Nanobody design review: UPF0235 protein CFBP5473_02095

An isoleucine projects from a helix near the C-terminus of UPF0235 protein CFBP5473_02095, from Rhizobiaceae, offering a hydrophobic foothold among charged and polar neighbours. This protein is the target, and the binder is a nanobody. Every structure and outcome here comes from computation, and none has been measured.

Target sequence: MEHHLSDGRLSQGEAWQQFGDHLRLSVRLTPSGGRDSIDGLEQDADGQTFVKARVTAVPENGKANKALVALLSKSLKRPKSSITFISGETSRKKILRLDGEPEDLIISLQKLLSL

Starting nanobody: QVQLQESGGGLVQPGGSLRLSCAASGFTGSILVLNWVRQAPGEGREWVSSIAVRSGKKYYADSVKGRFTIARDNVKNTLYLLMDSLKSDDTAVYYCARVHSSANSRGFPFDSWGQGTQVTVSS

Numbering is sequential along each chain, without an antibody scheme. At the start, the binder's Val33, Ser50 and Tyr59 gather around that isoleucine, target Ile107, while CDR3 reaches target Leu41 and Leu115. Each candidate is made from the best design so far, called the parent, and compared with it. All mutations are in the binder.

1. Ser101Ala, in CDR3, ranks level with the parent. The serine only grazes target Gln18, whereas the alanine rests against it and forms a hydrogen bond between the two backbones. The closer contact brings no evident advantage, and Ser101 stays.

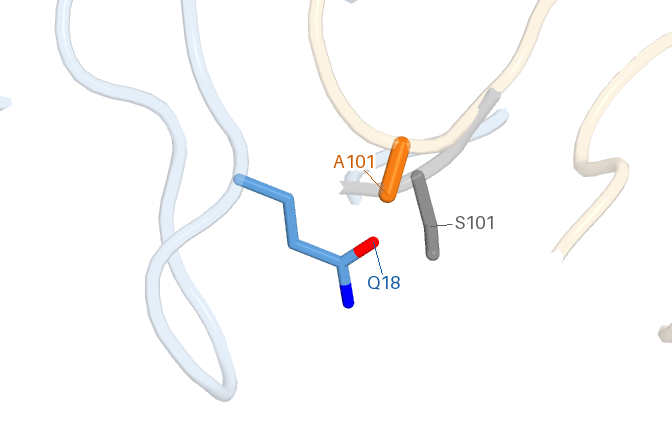
Ser101Ala beside target Gln18, with the old side chain in gray, the new one in orange and the target's residues in blue. Dashes in these pictures mark polar contacts in a single prediction; some don't hold up in repeat predictions, and the text doesn't count them.

2. Ala52Tyr, in CDR2, is predicted to impair binding. The alanine's methyl group sits against target Glu103, and with tyrosine the complex cannot be modelled reliably. There is probably too little room for a ring this close to the helix.

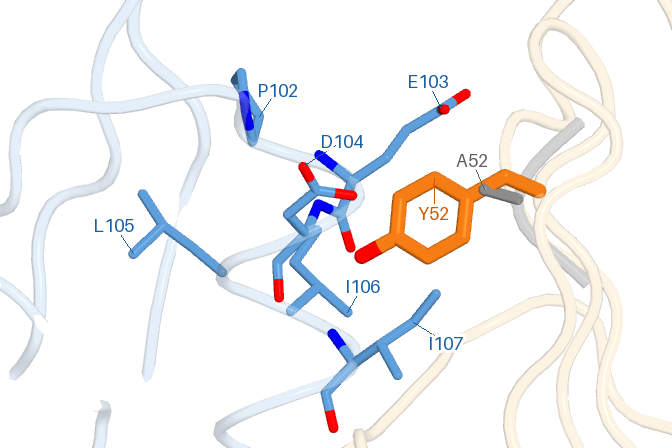
Ala52Tyr laid onto the parent's pose, with target Pro102 through Ile107.

3. Arg54Asn, in CDR2, leaves predicted binding about the same. Both residues lie against target Glu103 and make a backbone hydrogen bond to it. Asparagine adds another hydrogen bond there, while the binder's Val99 loses contact with target Ile106. The gain and loss may offset each other, and the parent is kept.

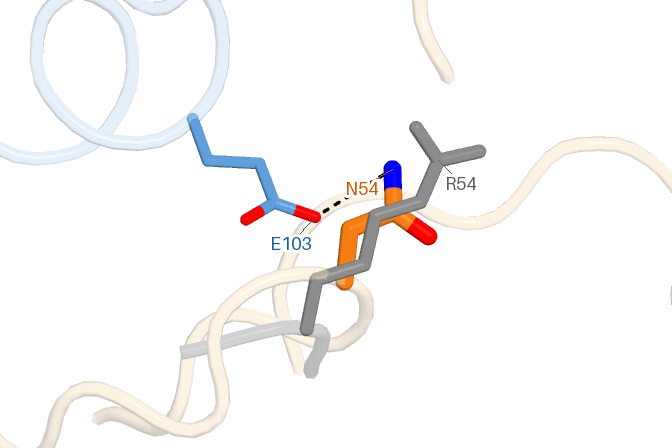
Arg54Asn beside target Glu103.

4. Asn104Ser and Phe110Tyr, both in CDR3, together make little difference to the ranking. Binder position 104 goes from a faint contact with target Glu14 to nothing persistent. The binder's Phe110 leans on target Gln110 and Leu115; tyrosine keeps the leucine contact and hydrogen-bonds to the glutamine and to the leucine's backbone. Another aromatic ring seems acceptable here, but neither mutation is carried forward.

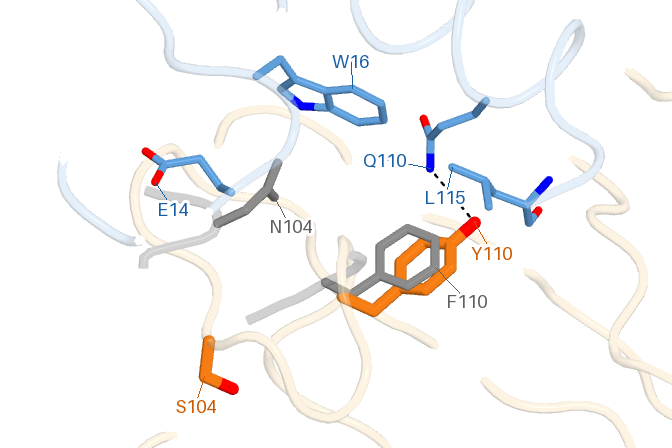
Phe110Tyr and Asn104Ser with target Glu14, Trp16, Gln110 and Leu115.

5. Tyr59Arg, in CDR2, gives a poorer predicted binder. Tyrosine covers target Ile107 and hydrogen-bonds to target Asp104, and the arginine variant has no dependable placement. Although arginine could in principle pair with the aspartate, it likely cannot replace a rigid ring that serves both the nonpolar and the polar neighbour.

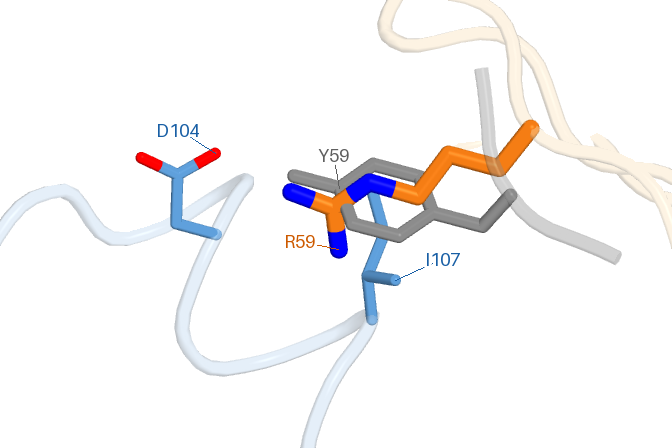
Tyr59Arg with target Asp104 and Ile107.

6. Ala52Tyr in CDR2, combined with Ser101Gln in CDR3, ranks lower. In the parent, the alanine meets target Glu103 and the serine brushes target Gln18; the candidate's structure is too uncertain to assign contacts. Ala52Tyr is unfavourable alone and could account for the result, leaving the glutamine's effect unknown.

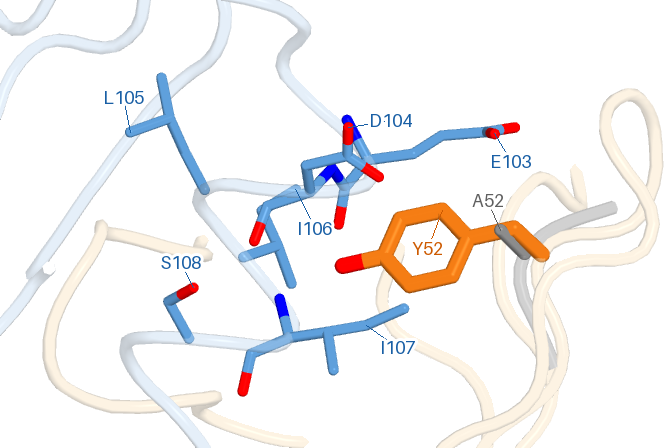
Ala52Tyr laid onto the parent's pose, with target Glu103 through Ser108.

7. With Val33Asp, in CDR1, binding is predicted to suffer. Valine nestles against target Glu103, Ile106 and Ile107, and no convincing complex emerges with aspartate. Burying a carboxylate against isoleucines, next to another negative charge, is probably costly.

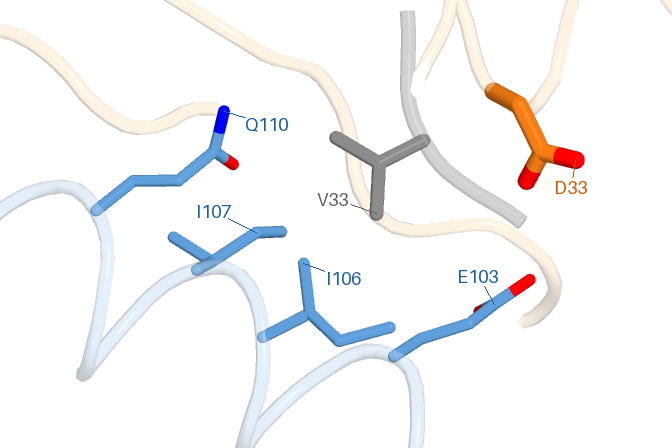
Val33Asp laid onto the parent's pose, with target Glu103, Ile106, Ile107 and Gln110.

8. Ser55Asn in CDR2 and Ser102Arg in CDR3 are together predicted to improve binding. Binder position 55 stays peripheral, trading a glancing contact with target Glu103 for one with target Glu101. The binder's Ser102 hardly reaches target Gln17, but the longer arginine lies along target Gln12 and Glu14, where its charge may suit the glutamate. Elsewhere, the binder loses Val33's contact with target Ile106 and Arg54's backbone hydrogen bond to target Glu103. Neither mutation can be credited alone, and both pass into the new parent.

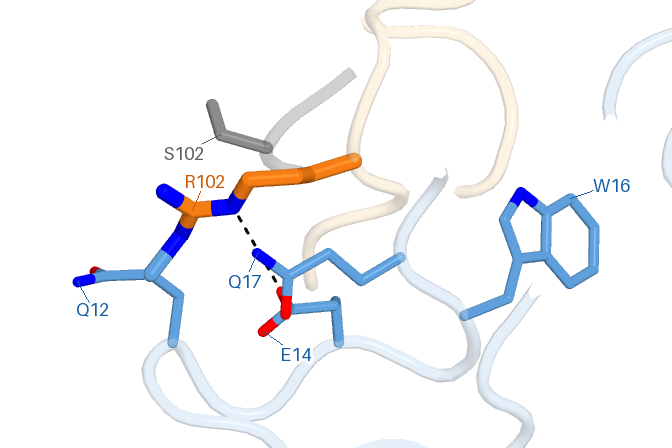
Ser102Arg with target Gln12, Glu14, Trp16 and Gln17, the old binder laid onto the new pose.

9. His100Gly, in CDR3, ranks alongside the parent. Histidine has no lasting contact with the target, and glycine only skims target Trp16. The imidazole appears dispensable, but removing it earns nothing in this parent, so His100 stays.

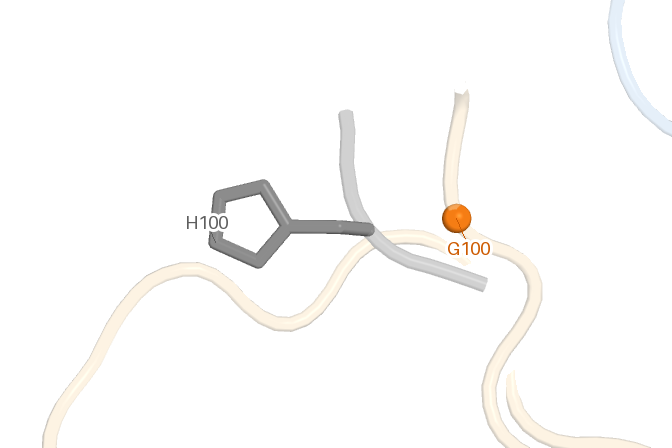
His100Gly, the old binder laid onto the new pose, with no target residue close enough to draw.

10. Ala52Tyr, now in the parent carrying Asn55 and Arg102, ranks far lower. The CDR2 alanine again sits against target Glu103, and tyrosine again leaves the binder without a credible placement. The intervening mutations apparently make no extra room here.

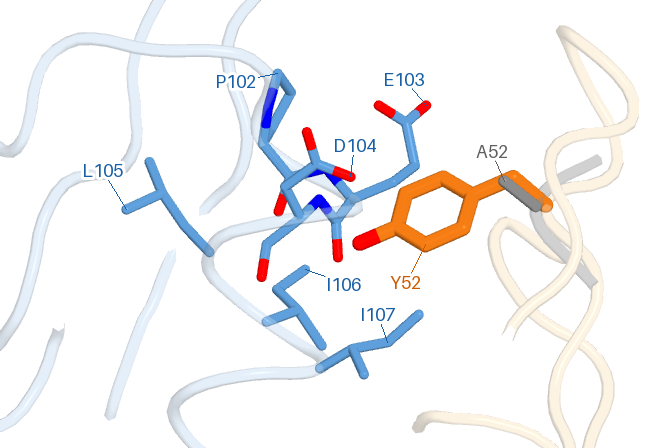
Ala52Tyr overlaid on the parent's pose, with target Pro102 through Ile107.

11. Ser50Trp, in CDR2, is a much poorer predicted binder. The small serine fits directly against target Ile107, while the tryptophan variant yields no trustworthy complex. An indole in this space would probably hold the helix away from the surrounding binder residues.

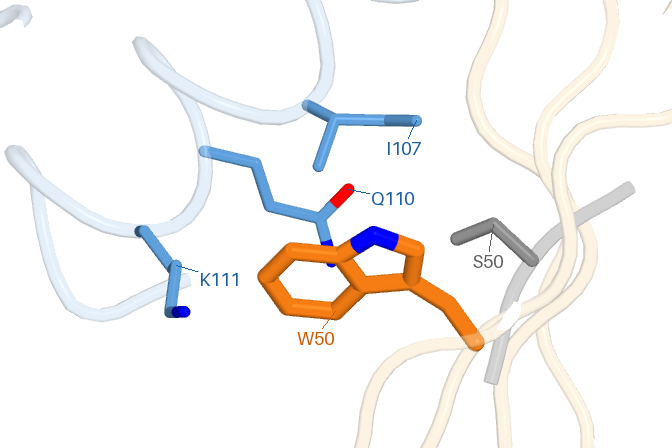
Ser50Trp with target Ile107, Gln110 and Lys111.

12. Val99Pro, in CDR3, is predicted to improve binding greatly. Valine has no stable target contact in this parent, whereas proline presses against target Ile106 and Gln110, and the binder shifts position. In CDR1, Ser30 gains a backbone hydrogen bond to target Gln18, Leu32 reaches target Pro102, and Val33 gains packing against target Glu103. The binder's Arg102 loses its packing against target Gln12, as does its Phe110 against target Leu115. Proline's compact ring restricts the backbone, so it may both supply nonpolar surface and set the course of CDR3. This candidate becomes the parent.

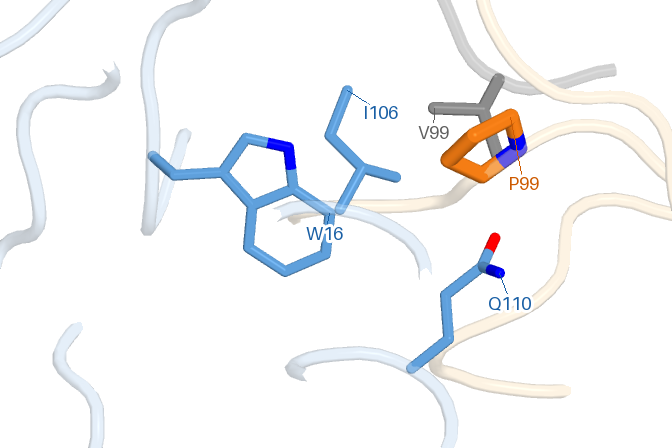
Val99Pro with target Trp16, Ile106 and Gln110.

13. Val33Asn, in CDR1, ranks far below the parent. Valine's contacts with target Glu103, Ile106 and Ile107 give way to an uncertain structure. Since neutral asparagine is disfavoured as well as aspartate, charge alone is an unlikely explanation; the position appears to need a nonpolar side chain.

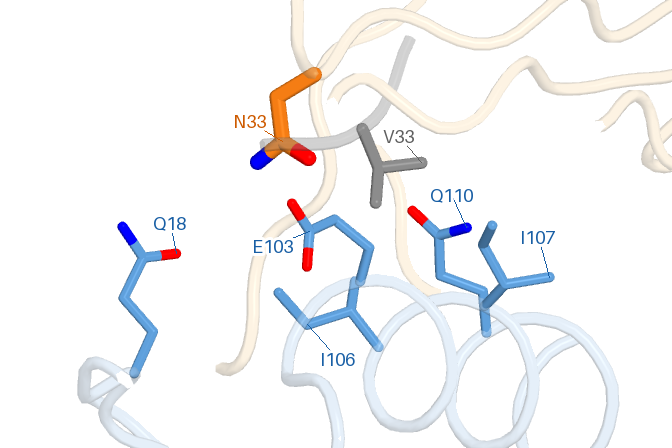
Val33Asn laid onto the parent's pose, with target Gln18, Glu103, Ile106, Ile107 and Gln110.

14. His100Gly, now next to Pro99 in CDR3, makes a better predicted binder. Histidine scarcely meets target Trp16, but glycine forms a backbone hydrogen bond to it. The binder's Pro99 also settles against that tryptophan, and its Phe108 against target Ala15. The same mutation is neutral in candidate 9, suggesting that glycine's small size and flexibility pay off once proline has repositioned the loop. Gly100 is carried forward.

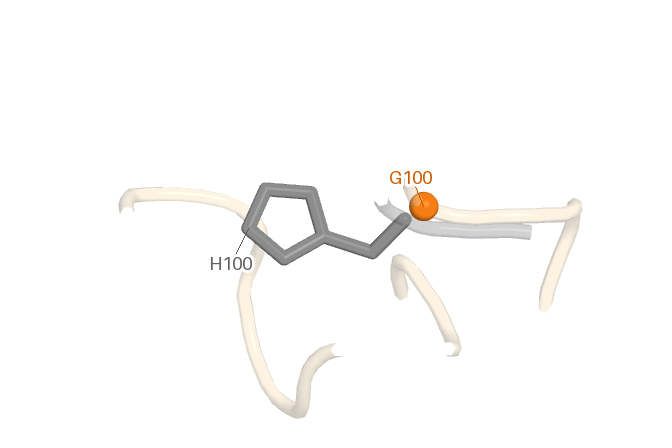
His100Gly, with no target residue near enough to be drawn.

15. Leu32His, in CDR1, ranks lower. Leucine spans target Gln18, Pro102, Glu103 and Ile106. Histidine keeps the glutamine and glutamate contacts, hydrogen-bonding to the latter, but gives up the proline and isoleucine. The binder's Val53 and Arg54 gain backbone hydrogen bonds to target Glu103, and its Lys57 gains a salt bridge with target Asp104. Against that, the binder loses Ser30's bond to target Gln18, Arg54's salt bridge with target Glu103 and Pro99's contact with target Trp16. The new polar links seem not to repay these losses.

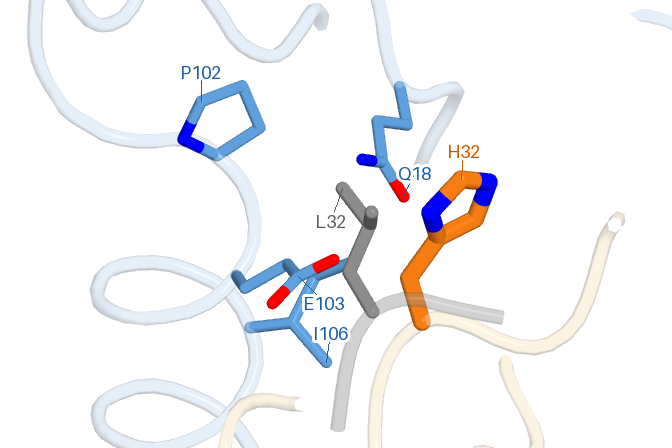
Leu32His with target Gln18, Pro102, Glu103 and Ile106.

16. Phe110Val, in CDR3, is predicted to impair binding severely. The ring rests on target Gln110 and Ser114, while the shorter valine makes no sustained contact. The binder's Pro99 and Gly100 also lose their interactions with target Trp16, and its Phe108 leaves target Ala15, though its Ala103 picks up target Leu41. The ring may therefore brace the loop as well as cover the helix.

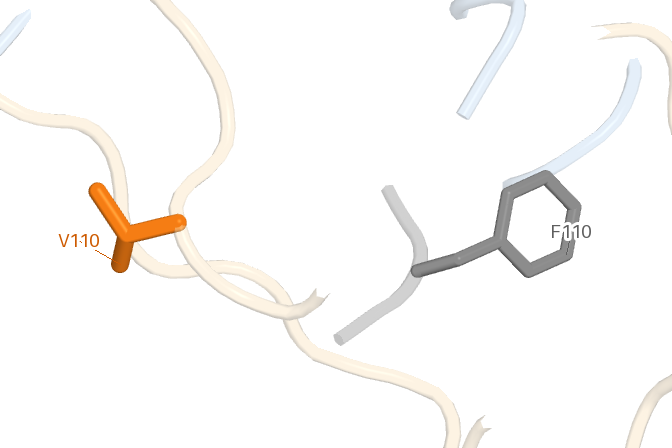
Phe110Val, the old binder laid onto the new pose, with no target residue close enough to draw.

17. Arg102Ser, in CDR3, leaves the ranking essentially unchanged. Arginine lies along target Gln12 and Glu14 and hydrogen-bonds to the glutamine's backbone. Serine only brushes target Gly13, Glu14, Ala15 and Thr49, but the binder's Ala103 gains a backbone hydrogen bond to that threonine, which may compensate. Arginine looks unnecessary in this parent, whatever its role in candidate 8, but it is retained.

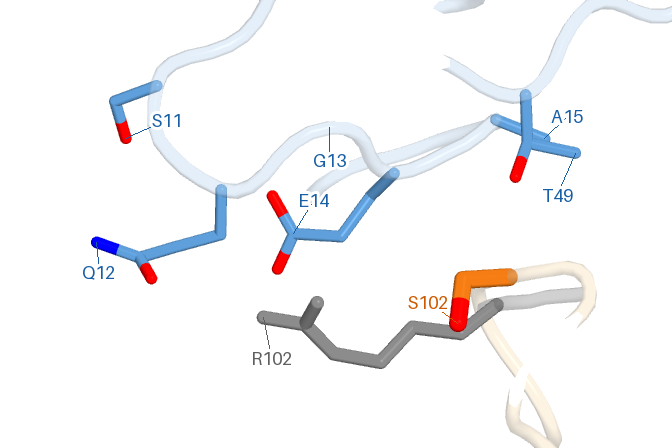
Arg102Ser with target Ser11 through Ala15 and Thr49.

18. Ser30His, in CDR1, is neither a better nor a poorer predicted binder. Both residues hydrogen-bond to target Gln18 through the backbone, which probably explains why the side chain matters little. The parent stands.

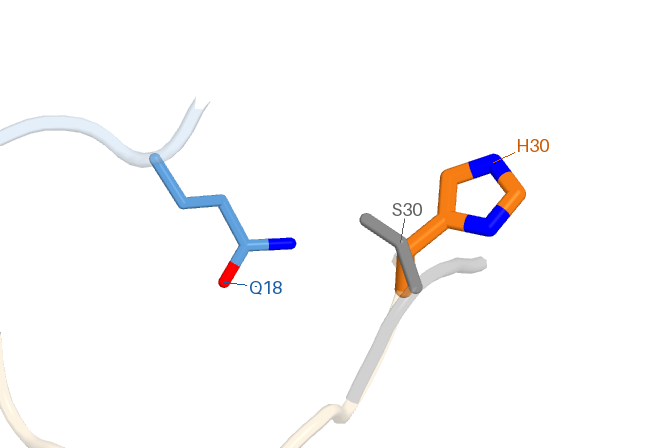
Ser30His beside target Gln18.

19. Ser50Asp, in CDR2, ranks much lower. Serine sits against target Ile107, and the aspartate variant cannot be placed with any certainty. Aspartate is far smaller than tryptophan but would have to shed water to lie on the isoleucine. Together, the two substitutions suggest a tight space that accepts neither bulk nor negative charge.

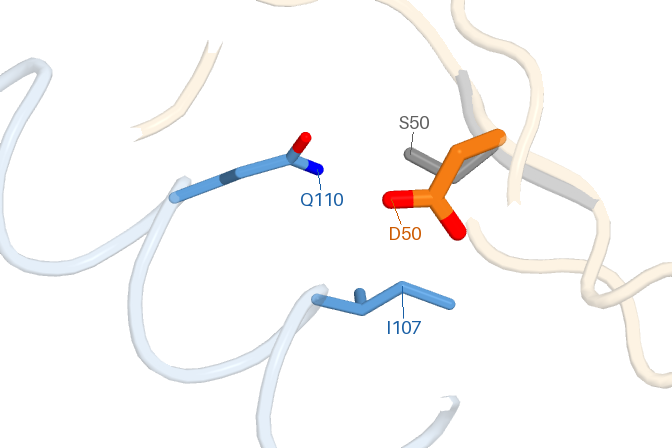
Ser50Asp laid onto the parent's pose, with target Ile107 and Gln110.

The best design overall is candidate 14, which carries Ser55Asn, Val99Pro, His100Gly and Ser102Arg. It ranks far higher than the start, and its interface is predicted with confidence.

Final nanobody: QVQLQESGGGLVQPGGSLRLSCAASGFTGSILVLNWVRQAPGEGREWVSSIAVRNGKKYYADSVKGRFTIARDNVKNTLYLLMDSLKSDDTAVYYCARPGSRANSRGFPFDSWGQGTQVTVSS

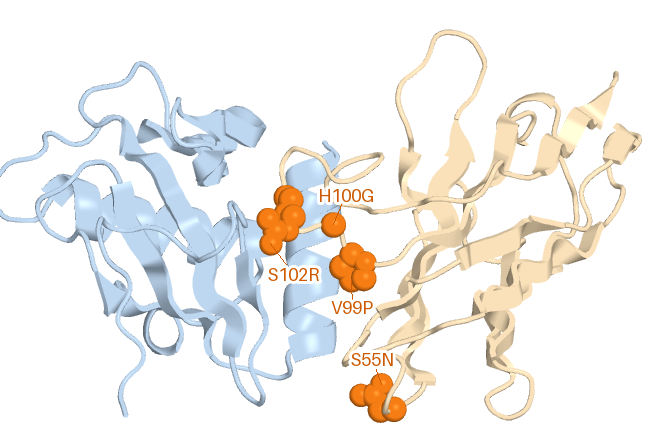
The whole final complex, with the target in pale blue, the binder in pale orange and the side chains that differ from the start as orange spheres.

The predictions favour a close, largely nonpolar fit around target Ile106 and Ile107. On the binder, that means aliphatic side chains at Leu32 and Val33, small uncharged ones at Ser50 and Ala52, and Tyr59 to cover target Ile107 while bonding to target Asp104. The binder's Asn35 and Trp47 meet target Gln110 and Lys111 further along the helix, though neither is varied here.

In CDR3, the predictions favour Pro99 followed by Gly100, which link the target's helix to its strand at Trp16, and an aromatic ring at binder position 110. Binder positions 30, 54, 101 and 102 tolerate the single substitutions tried. The changes to avoid are bulk at binder positions 50 and 52, an acid at 50, polar replacements at 32 and 33, arginine at 59 and a short side chain at 110.